Biochemist: The target is ketohydroxyglutarate aldolase from a Chitinophagaceae bacterium, possibly just one domain, and the binder is a nanobody, numbered sequentially.

Target: MSDKNQKKFIAVVDENQTDKINEIAEQLKKEGAKIDQVLSFTGIITGSTPNLQKLNKVDGVKSVEEDRENYAL

Starting nanobody: QVQLQESGGGLVQAGGSLRLSCAASGITSSRPIYAWYRQTPGKQRERIAIILPSGKPTYVDSVKGRFTISRDDAKNTMYLQMNSLIPEDTAVYYCNLFPWRDKPLEAFWGRGTQVTVSS

In silico complex, binder last:
């Protein structure tokens, strides 16, 4: 399984829909995302995906950005 | 440990402006997620602005166009510029920081700063 096709992302959930954050995370999975964290209070979902553009279309997602900063050792 | 210090609150006349600052110390993440929340008496604390590591901001509709969140990572400081203030903006404003790449994976909060907008 090649990780080079995966882009890390940060998704901001619409502030009106944070109570549905688990449903939104499931929809992101259906669009190809692997979910790392679901932060209910802040409305943040993190993970990885081969296709960032599809995630922007998920209902309840206000914005998505690629996390380009790598953790350096 | 991570500590957040809000400043810049106070009393202002309707139509006026304030700039809030949130200075962070003890952070180990070079690029945390910052947010501003506010709370009015009798209501739940609400997220009004969030700024992602890239600098991309997101706002609730009630403040969009009037408030601007920004960050200065060299100073570990986040800002909220509040323009065209109205009495409904009266609230305690809380700084929120999430160092999403670092352990422990938990949010940190400031103690809040009061903003009062008089008519």
């Amino acid at each position: 399984m090649s990780d080079k096709n995966q882009k890390k992302f940060i998704a901001v959930v619409d502030e009106n829909q944070t109570d549905k954050i688990n449903e939104i995370a499931e929809q992101l999975k259906k669009e190809g995302a692997k979910i790392d964290q679901v932060l209910s209070f802040t409305g943040i979902i993190t993970g990885s995906t081969p296709n960032l553009q599809k995630l922007n279309k998920v209902d309840g997602v206000k914005s998505v950005e690629e996390d380009r900063e790598n953790y350096a050792l | 440990q991570v500590q957040l210090q809000e400043s810049g609150g106070g009393l202002v006349q309707a139509g006026g402006s304030l700039r809030l600052s949130c200075a962070a110390s003890g952070i180990t993440s070079s690029r945390p997620i910052y947010a501003w929340y506010r709370q009015t008496p009798g209501k739940q604390r609400e997220r009004i602005a969030i700024i992602l590591p890239s600098g991309k901001p997101t706002y609730v509709d009630s403040v969009k166009g009037r408030f601007t969140i920004s960050r200065d990572d060299a100073k570990n400081t986040m800002y909220l510029q509040m323009n065209s203030l109205i009495p409904e903006d009266t609230a305690v404003y809380y700084c929120n920081l999430f160092p999403w790449r670092d352990k422990p994976l938990e949010a940190f909060w400031g103690r809040g700063t009061q903003v009062t907008v008089s008519s």

Where do they meet?

Structural biologist: On target strands carrying hydrophobic Ile10, Val12, Leu39 and Ile44, beside a Lys62–Glu65 stretch and loops bearing acidic Glu15, Asp67 and Glu69. The nanobody's CDR2 lies along that stretch, CDR1 and CDR3 reach Ile10 and the Asp67–Glu69 loop, and framework Arg47 pairs with Glu15. All structures and binding changes here are computed, not measured in the lab.

Biochemist: Each trial mutates the best nanobody so far, the parent sequence. Does Tyr34Trp/Pro104Arg bind more tightly than the starting one?

Structural biologist: Yes, it is predicted to, and it becomes the parent sequence. Neither position 34 in CDR1 nor 104 in CDR3 touches the target steadily, before or after, so contacts don't explain the gain.

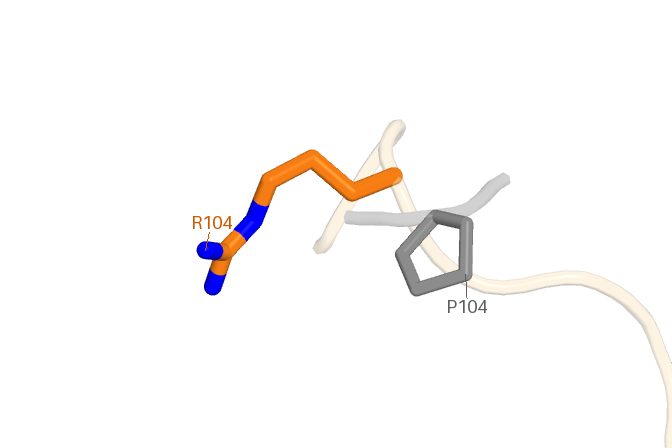
Pro104Arg, with no target residue near enough to draw; close-ups show old side chains gray, new ones orange and target residues blue. Each close-up shows one of several predicted models, with close polar atoms joined by dashes; a bond that most other predictions lack is treated as absent in the text.

Biochemist: Is Lys56Arg bad news for binding?

Structural biologist: Neither good nor bad, by prediction, so it isn't kept. This CDR2 lysine only grazes the target. Arginine hydrogen-bonds to the target's Val64 backbone, but binder Arg47 ends up near the like-charged target Lys62, possibly offsetting that.

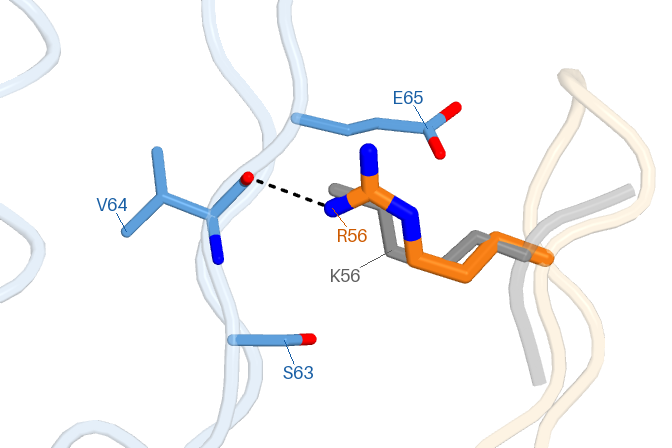
Lys56Arg with target Ser63, Val64 and Glu65.

Biochemist: Could Leu52Tyr/Tyr59Asn weaken the interaction?

Structural biologist: Yes, the predicted loss is large, and no reliable pose emerges. In the parent's CDR2, Leu52 rests on target Val12 and Glu65, while Tyr59's backbone bonds to target Lys62. Tyrosine may crowd position 52, but the mutations aren't separated.

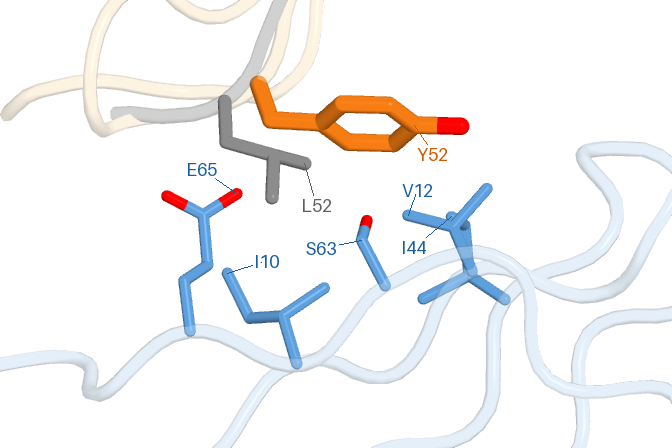
Leu52Tyr with target Ile10, Val12, Ile44, Ser63 and Glu65.

Biochemist: What consequence does Ile50Tyr/Ser54Gly have?

Structural biologist: Predicted binding becomes weaker. In CDR2, tyrosine keeps Ile50's contact with target Val12 but trades Ile44 for a hydrogen bond to Ser63. Glycine keeps Ser54's backbone bond to target Glu65 and loses the side-chain one. Either could be responsible.

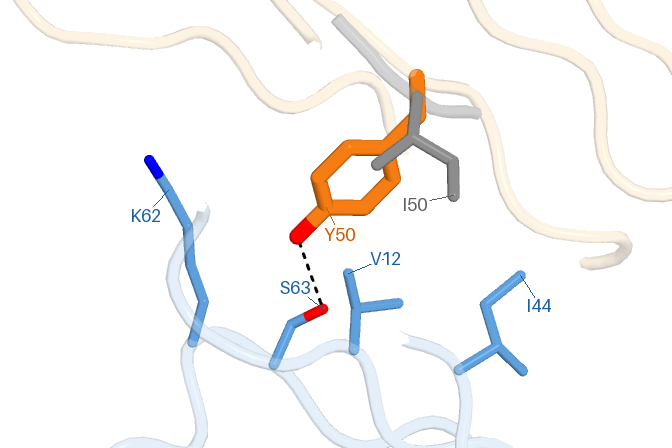
Ile50Tyr with target Val12, Ile44, Lys62 and Ser63.

Biochemist: Is Leu52Glu/Pro53His a neutral change?

Structural biologist: No, it is predicted to be detrimental. Histidine stays on target Ile10, like the proline, and bonds to the Arg68 backbone. Glutamate bonds to target Ser63 but brings negative charge beside Glu65, a plausible penalty. Binder Tyr59 also loses its backbone bond.

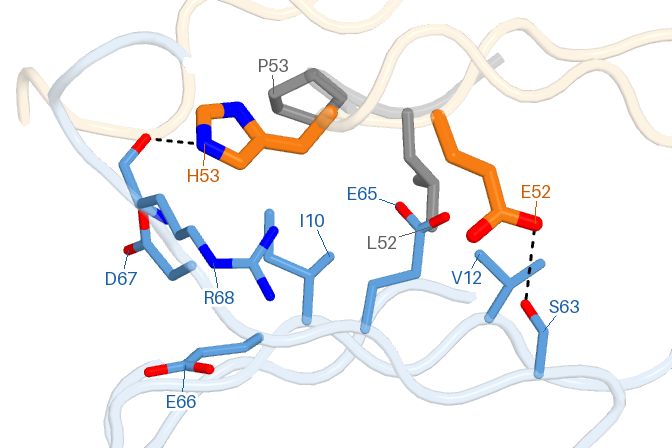
Leu52Glu/Pro53His with target Ile10, Val12, Ser63 and Glu65 through Arg68.

Biochemist: Compare Ile33Glu with the parent sequence: which binds more tightly?

Structural biologist: The parent, by a wide predicted margin; the variant can't be placed with confidence. Ile33 in CDR1 sits against target Ile10, and burying a carboxylate there would probably cost hydration without supplying a partner.

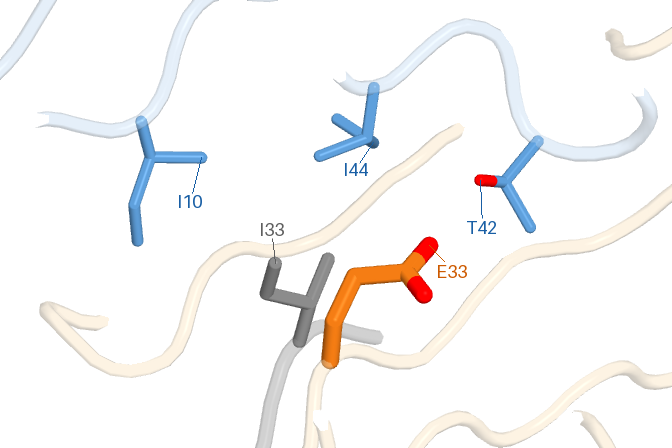
Ile33Glu with target Ile10, Thr42 and Ile44.

Biochemist: Does Leu52His/Lys56Met bind more tightly than the parent sequence?

Structural biologist: No, less tightly in the model. Histidine bonds to target Ser63 but leaves Val12, perhaps a poor exchange for hydrophobic packing. Methionine settles against target Glu65, and binder Arg101 loses its salt bridge to Asp67.

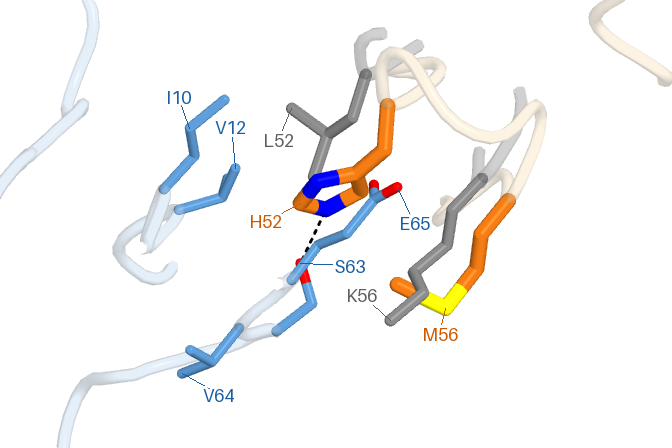
Leu52His/Lys56Met with target Ile10, Val12, Ser63, Val64 and Glu65.

Biochemist: Is Thr58Tyr bad news?

Structural biologist: Yes, the prediction is weaker binding. This CDR2 threonine touches only target Lys62, whereas tyrosine also reaches Val12 and hydrogen-bonds to Ser63. The added contacts don't explain the loss; the rigid ring may fit awkwardly.

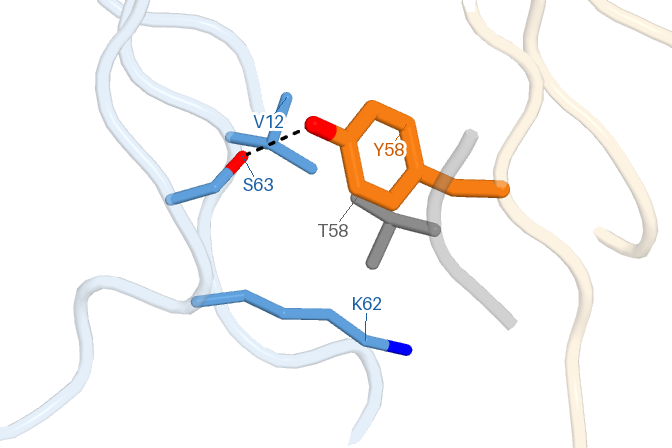
Thr58Tyr with target Val12, Lys62 and Ser63.

Biochemist: Could Leu52Lys/Ser54Lys weaken the interaction?

Structural biologist: Yes, it likely weakens it greatly, and the model finds no convincing pose. Target Glu65 might seem to invite lysines, but they replace a leucine covering Val12 and a small serine bonded to Glu65 itself.

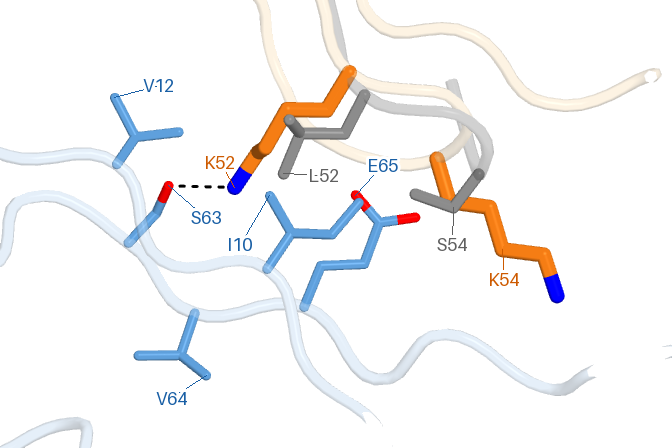
Leu52Lys/Ser54Lys with target Ile10, Val12, Ser63, Val64 and Glu65.

Biochemist: What does Leu52Phe/Tyr59Leu do to binding?

Structural biologist: It is expected to weaken. Phenylalanine keeps target Val12 and Glu65 and adds Ile10 and Ser63, while Leu59 retains the backbone bond to Lys62. Shape may matter at 52 as well as hydrophobicity, though this pair can't establish that.

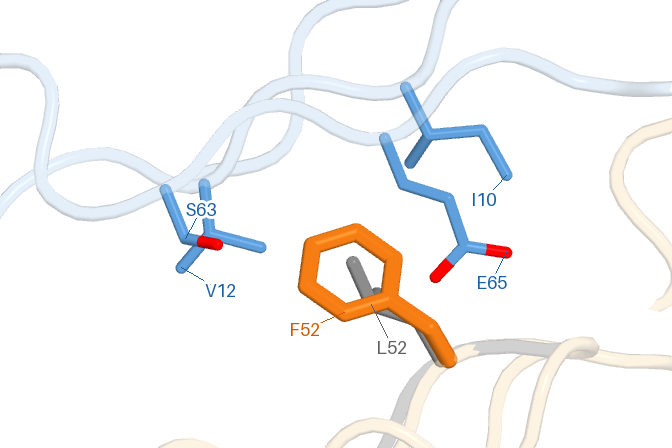
Leu52Phe with target Ile10, Val12, Ser63 and Glu65.

Biochemist: Is Leu52Arg neutral?

Structural biologist: No, it is predicted to be severely detrimental, leaving no trustworthy pose. This trial isolates position 52, and suggests that a compact hydrophobic group on target Val12 is worth more than a charge complementary to Glu65.

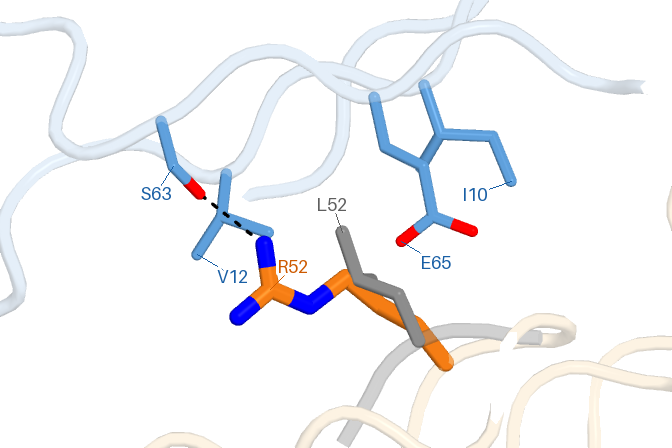
Leu52Arg with target Ile10, Val12, Ser63 and Glu65.

Biochemist: Which binds more tightly, Ile50Thr/Tyr59Arg or the parent sequence?

Structural biologist: Neither; they look equivalent in the model, and the parent stays. Threonine, branched like isoleucine, holds target Val12 while letting go of Ile44. Arg59 keeps the bond to target Lys62, which needs only its backbone.

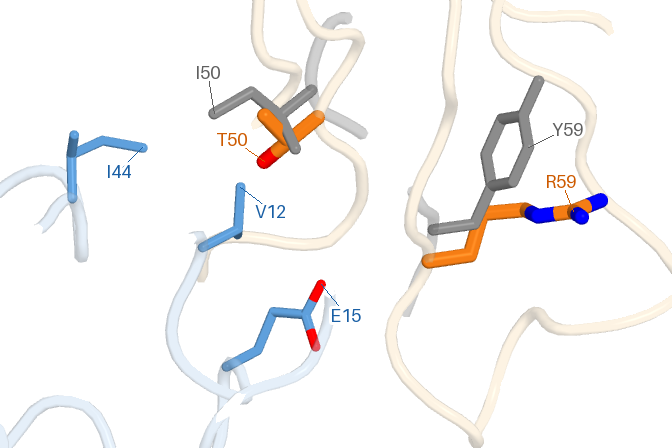
Ile50Thr/Tyr59Arg with target Val12, Glu15 and Ile44.

Biochemist: Does Ser54Ala tighten binding?

Structural biologist: No, predicted binding is about as tight, so serine stays. Alanine preserves the backbone bond to target Glu65 and replaces the side-chain hydrogen bond with simple packing. The hydroxyl appears dispensable.

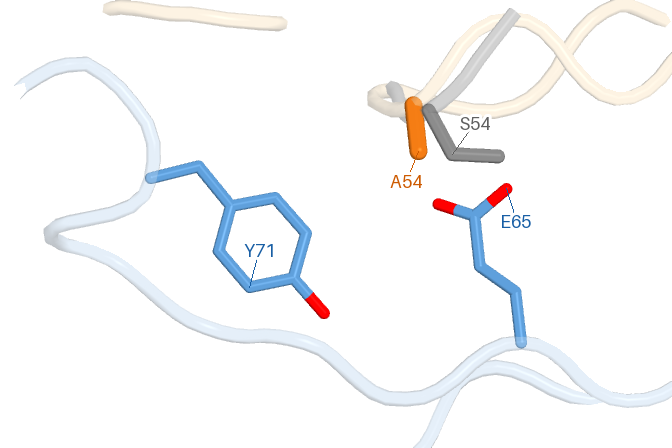
Ser54Ala with target Glu65 and Tyr71.

Biochemist: Is Arg31Phe/Arg101Asn bad news?

Structural biologist: Neither good nor bad in the prediction, and it isn't adopted. CDR1's Arg31 starts out paired with target Glu69, but in this comparison neither it nor phenylalanine makes steady contact. In CDR3, Asn101 gives up arginine's salt bridge to target Asp67 and contact with Glu69. New contacts from binder Arg104 and Leu105 to target Gln37 may compensate.

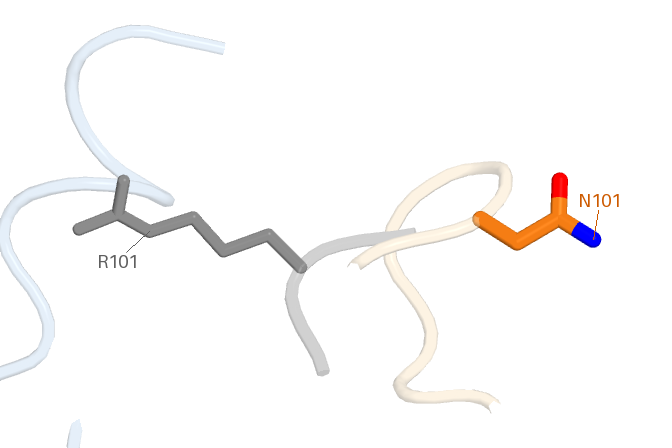
Arg101Asn, with the old binder overlaid on the new pose and no target residue near enough to draw.

Biochemist: Could Pro53His/Lys103Thr weaken the interaction?

Structural biologist: Yes, it likely does. Histidine keeps target Ile10 and adds Tyr71 and a hydrogen bond to Asp67, while CDR3's position 103 loses a glancing contact with target Gln37. Both His53 variants fare worse, so proline's rigidity may help CDR2, but neither isolates it.

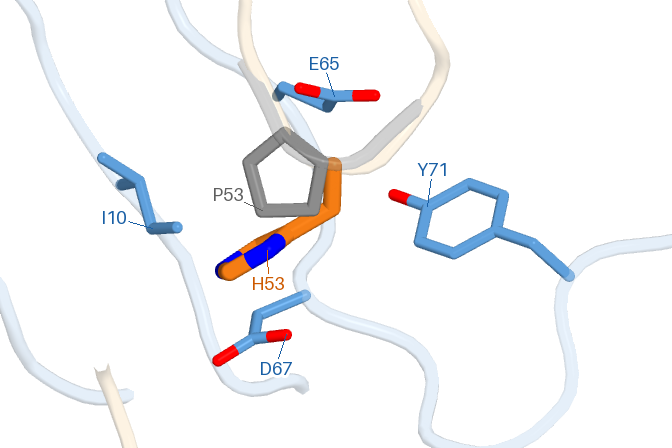
Pro53His with target Ile10, Glu65, Asp67 and Tyr71.

Biochemist: What consequence does Lys56Pro/Tyr59Asp have?

Structural biologist: Modelled binding becomes weaker. Proline loses lysine's faint contacts, and aspartate keeps the backbone bond to target Lys62. So little changes that the cause is unclear; proline might strain CDR2, or aspartate might suit this acidic surface poorly.

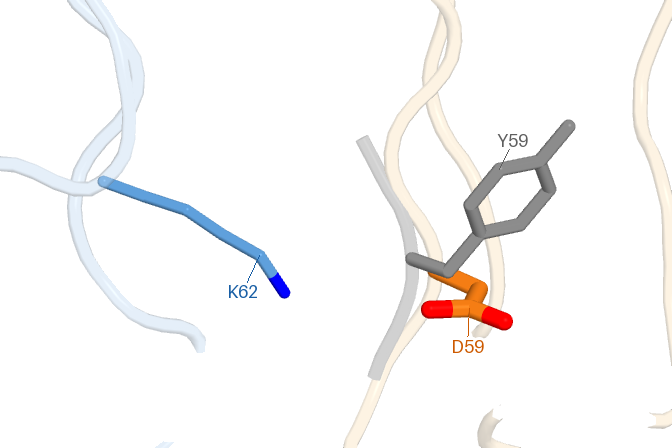
Tyr59Asp with target Lys62.

Biochemist: Is Thr58Leu a neutral change?

Structural biologist: No, it is predicted to be beneficial, and it joins the parent sequence. Leucine extends threonine's contact with target Lys62 to Val12 and Ser63, and binder Lys56 gains a bond to Ser63. Tyrosine reaches the same residues, so leucine's smaller, nonpolar, more adaptable shape probably makes the difference.

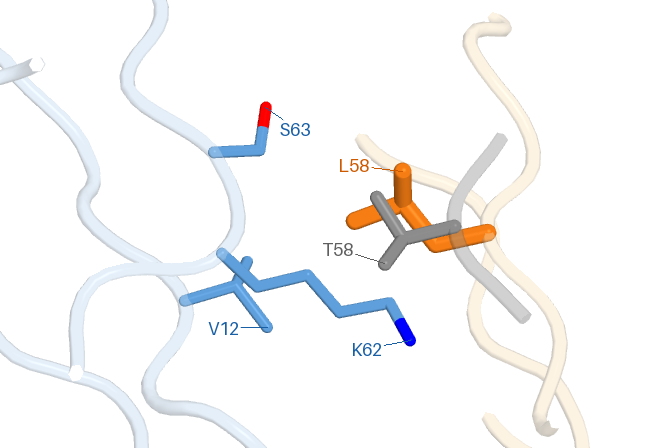
Thr58Leu with target Val12, Lys62 and Ser63.

Biochemist: Compare Phe98Leu/Asp102Gly with that parent sequence: which binds more tightly?

Structural biologist: The variant, according to the model, so both CDR3 mutations carry forward. Position 98 shifts from target Leu39 and Ile44 to Thr42, and 102 has no steady contact either way. Binder Arg31 takes over the Asp67 salt bridge from Arg101, and framework Arg45 meets target Phe41. The loop may settle better, but neither mutation can be credited alone.

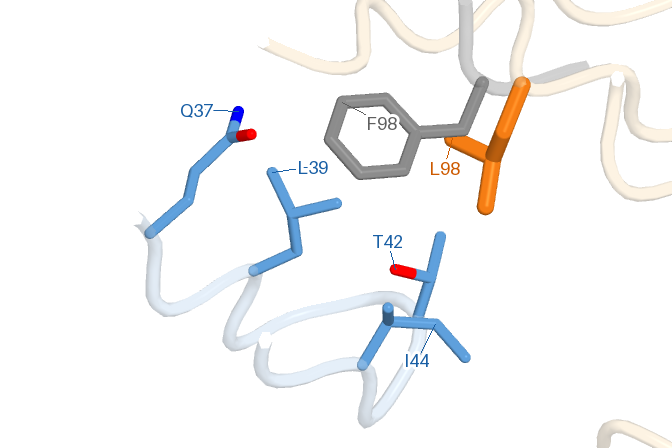
Phe98Leu with target Gln37, Leu39, Thr42 and Ile44.

Biochemist: Does Ser54Tyr/Trp100Leu bind more tightly than the new parent sequence?

Structural biologist: No, less tightly by prediction. Tyrosine reaches target Arg68 but loses serine's hydrogen bonds to Glu65. In CDR3, Trp100 spans target Ile10, Thr46 and Asp67, whereas leucine covers only Ile10. Binder Arg31's salt bridge goes too, and any of these losses could matter.

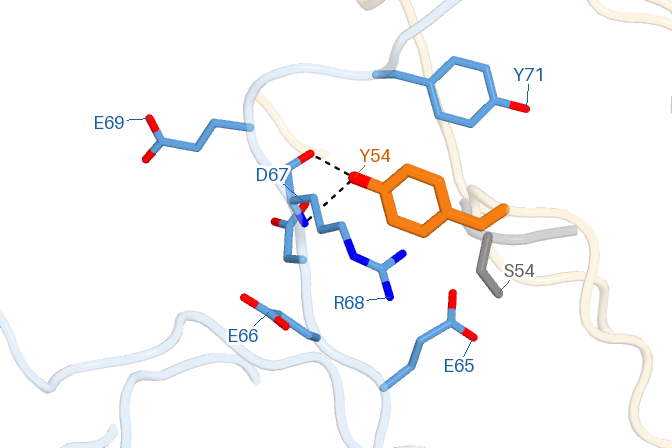
Ser54Tyr with target Glu65 through Glu69 and Tyr71.

Biochemist: Which design comes out best overall?

Structural biologist: The one carrying Tyr34Trp/Thr58Leu/Phe98Leu/Asp102Gly/Pro104Arg. It has a confidently modelled interface and is predicted to bind far better than the starting nanobody.

Final nanobody: QVQLQESGGGLVQAGGSLRLSCAASGITSSRPIWAWYRQTPGKQRERIAIILPSGKPLYVDSVKGRFTISRDDAKNTMYLQMNSLIPEDTAVYYCNLLPWRGKRLEAFWGRGTQVTVSS

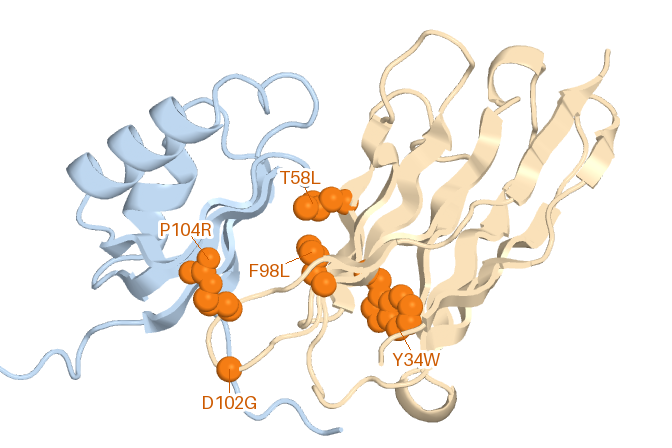
The final complex, with the target pale blue, the binder pale orange and side chains that differ from the start as orange spheres.

Biochemist: What does this target want from a binder?

Structural biologist: The predictions favor hydrophobic cover for the target's Ile10 and Val12. Binder Ile33, Pro53 and Trp100 cover the former, and Ile50, Leu52 and Leu58 the latter. Medium-sized aliphatic side chains look best at 33, 52 and 58, and every variant replacing Leu52 fares worse, although only arginine is tried alone.

They also favor preserving CDR2's backbone bonds, from 54 to target Glu65 and from 59 to Lys62, with a small serine or alanine at 54. Around this core, binder Arg31 and Arg47 pair with target Asp67 and Glu15, and framework Arg45 and Trp109 lie against Phe41, though these contacts are never tested singly. In CDR3, Leu98 is favored together with Gly102.

What they disfavor is charge at 33 or 52, tyrosine at 58 and, less certainly, rings at 50, 52 or 54. Extra hydrogen bonds to target Ser63 don't rescue those bulkier or more polar variants, which suggests that a good fit on the hydrophobic patch matters more than added contacts.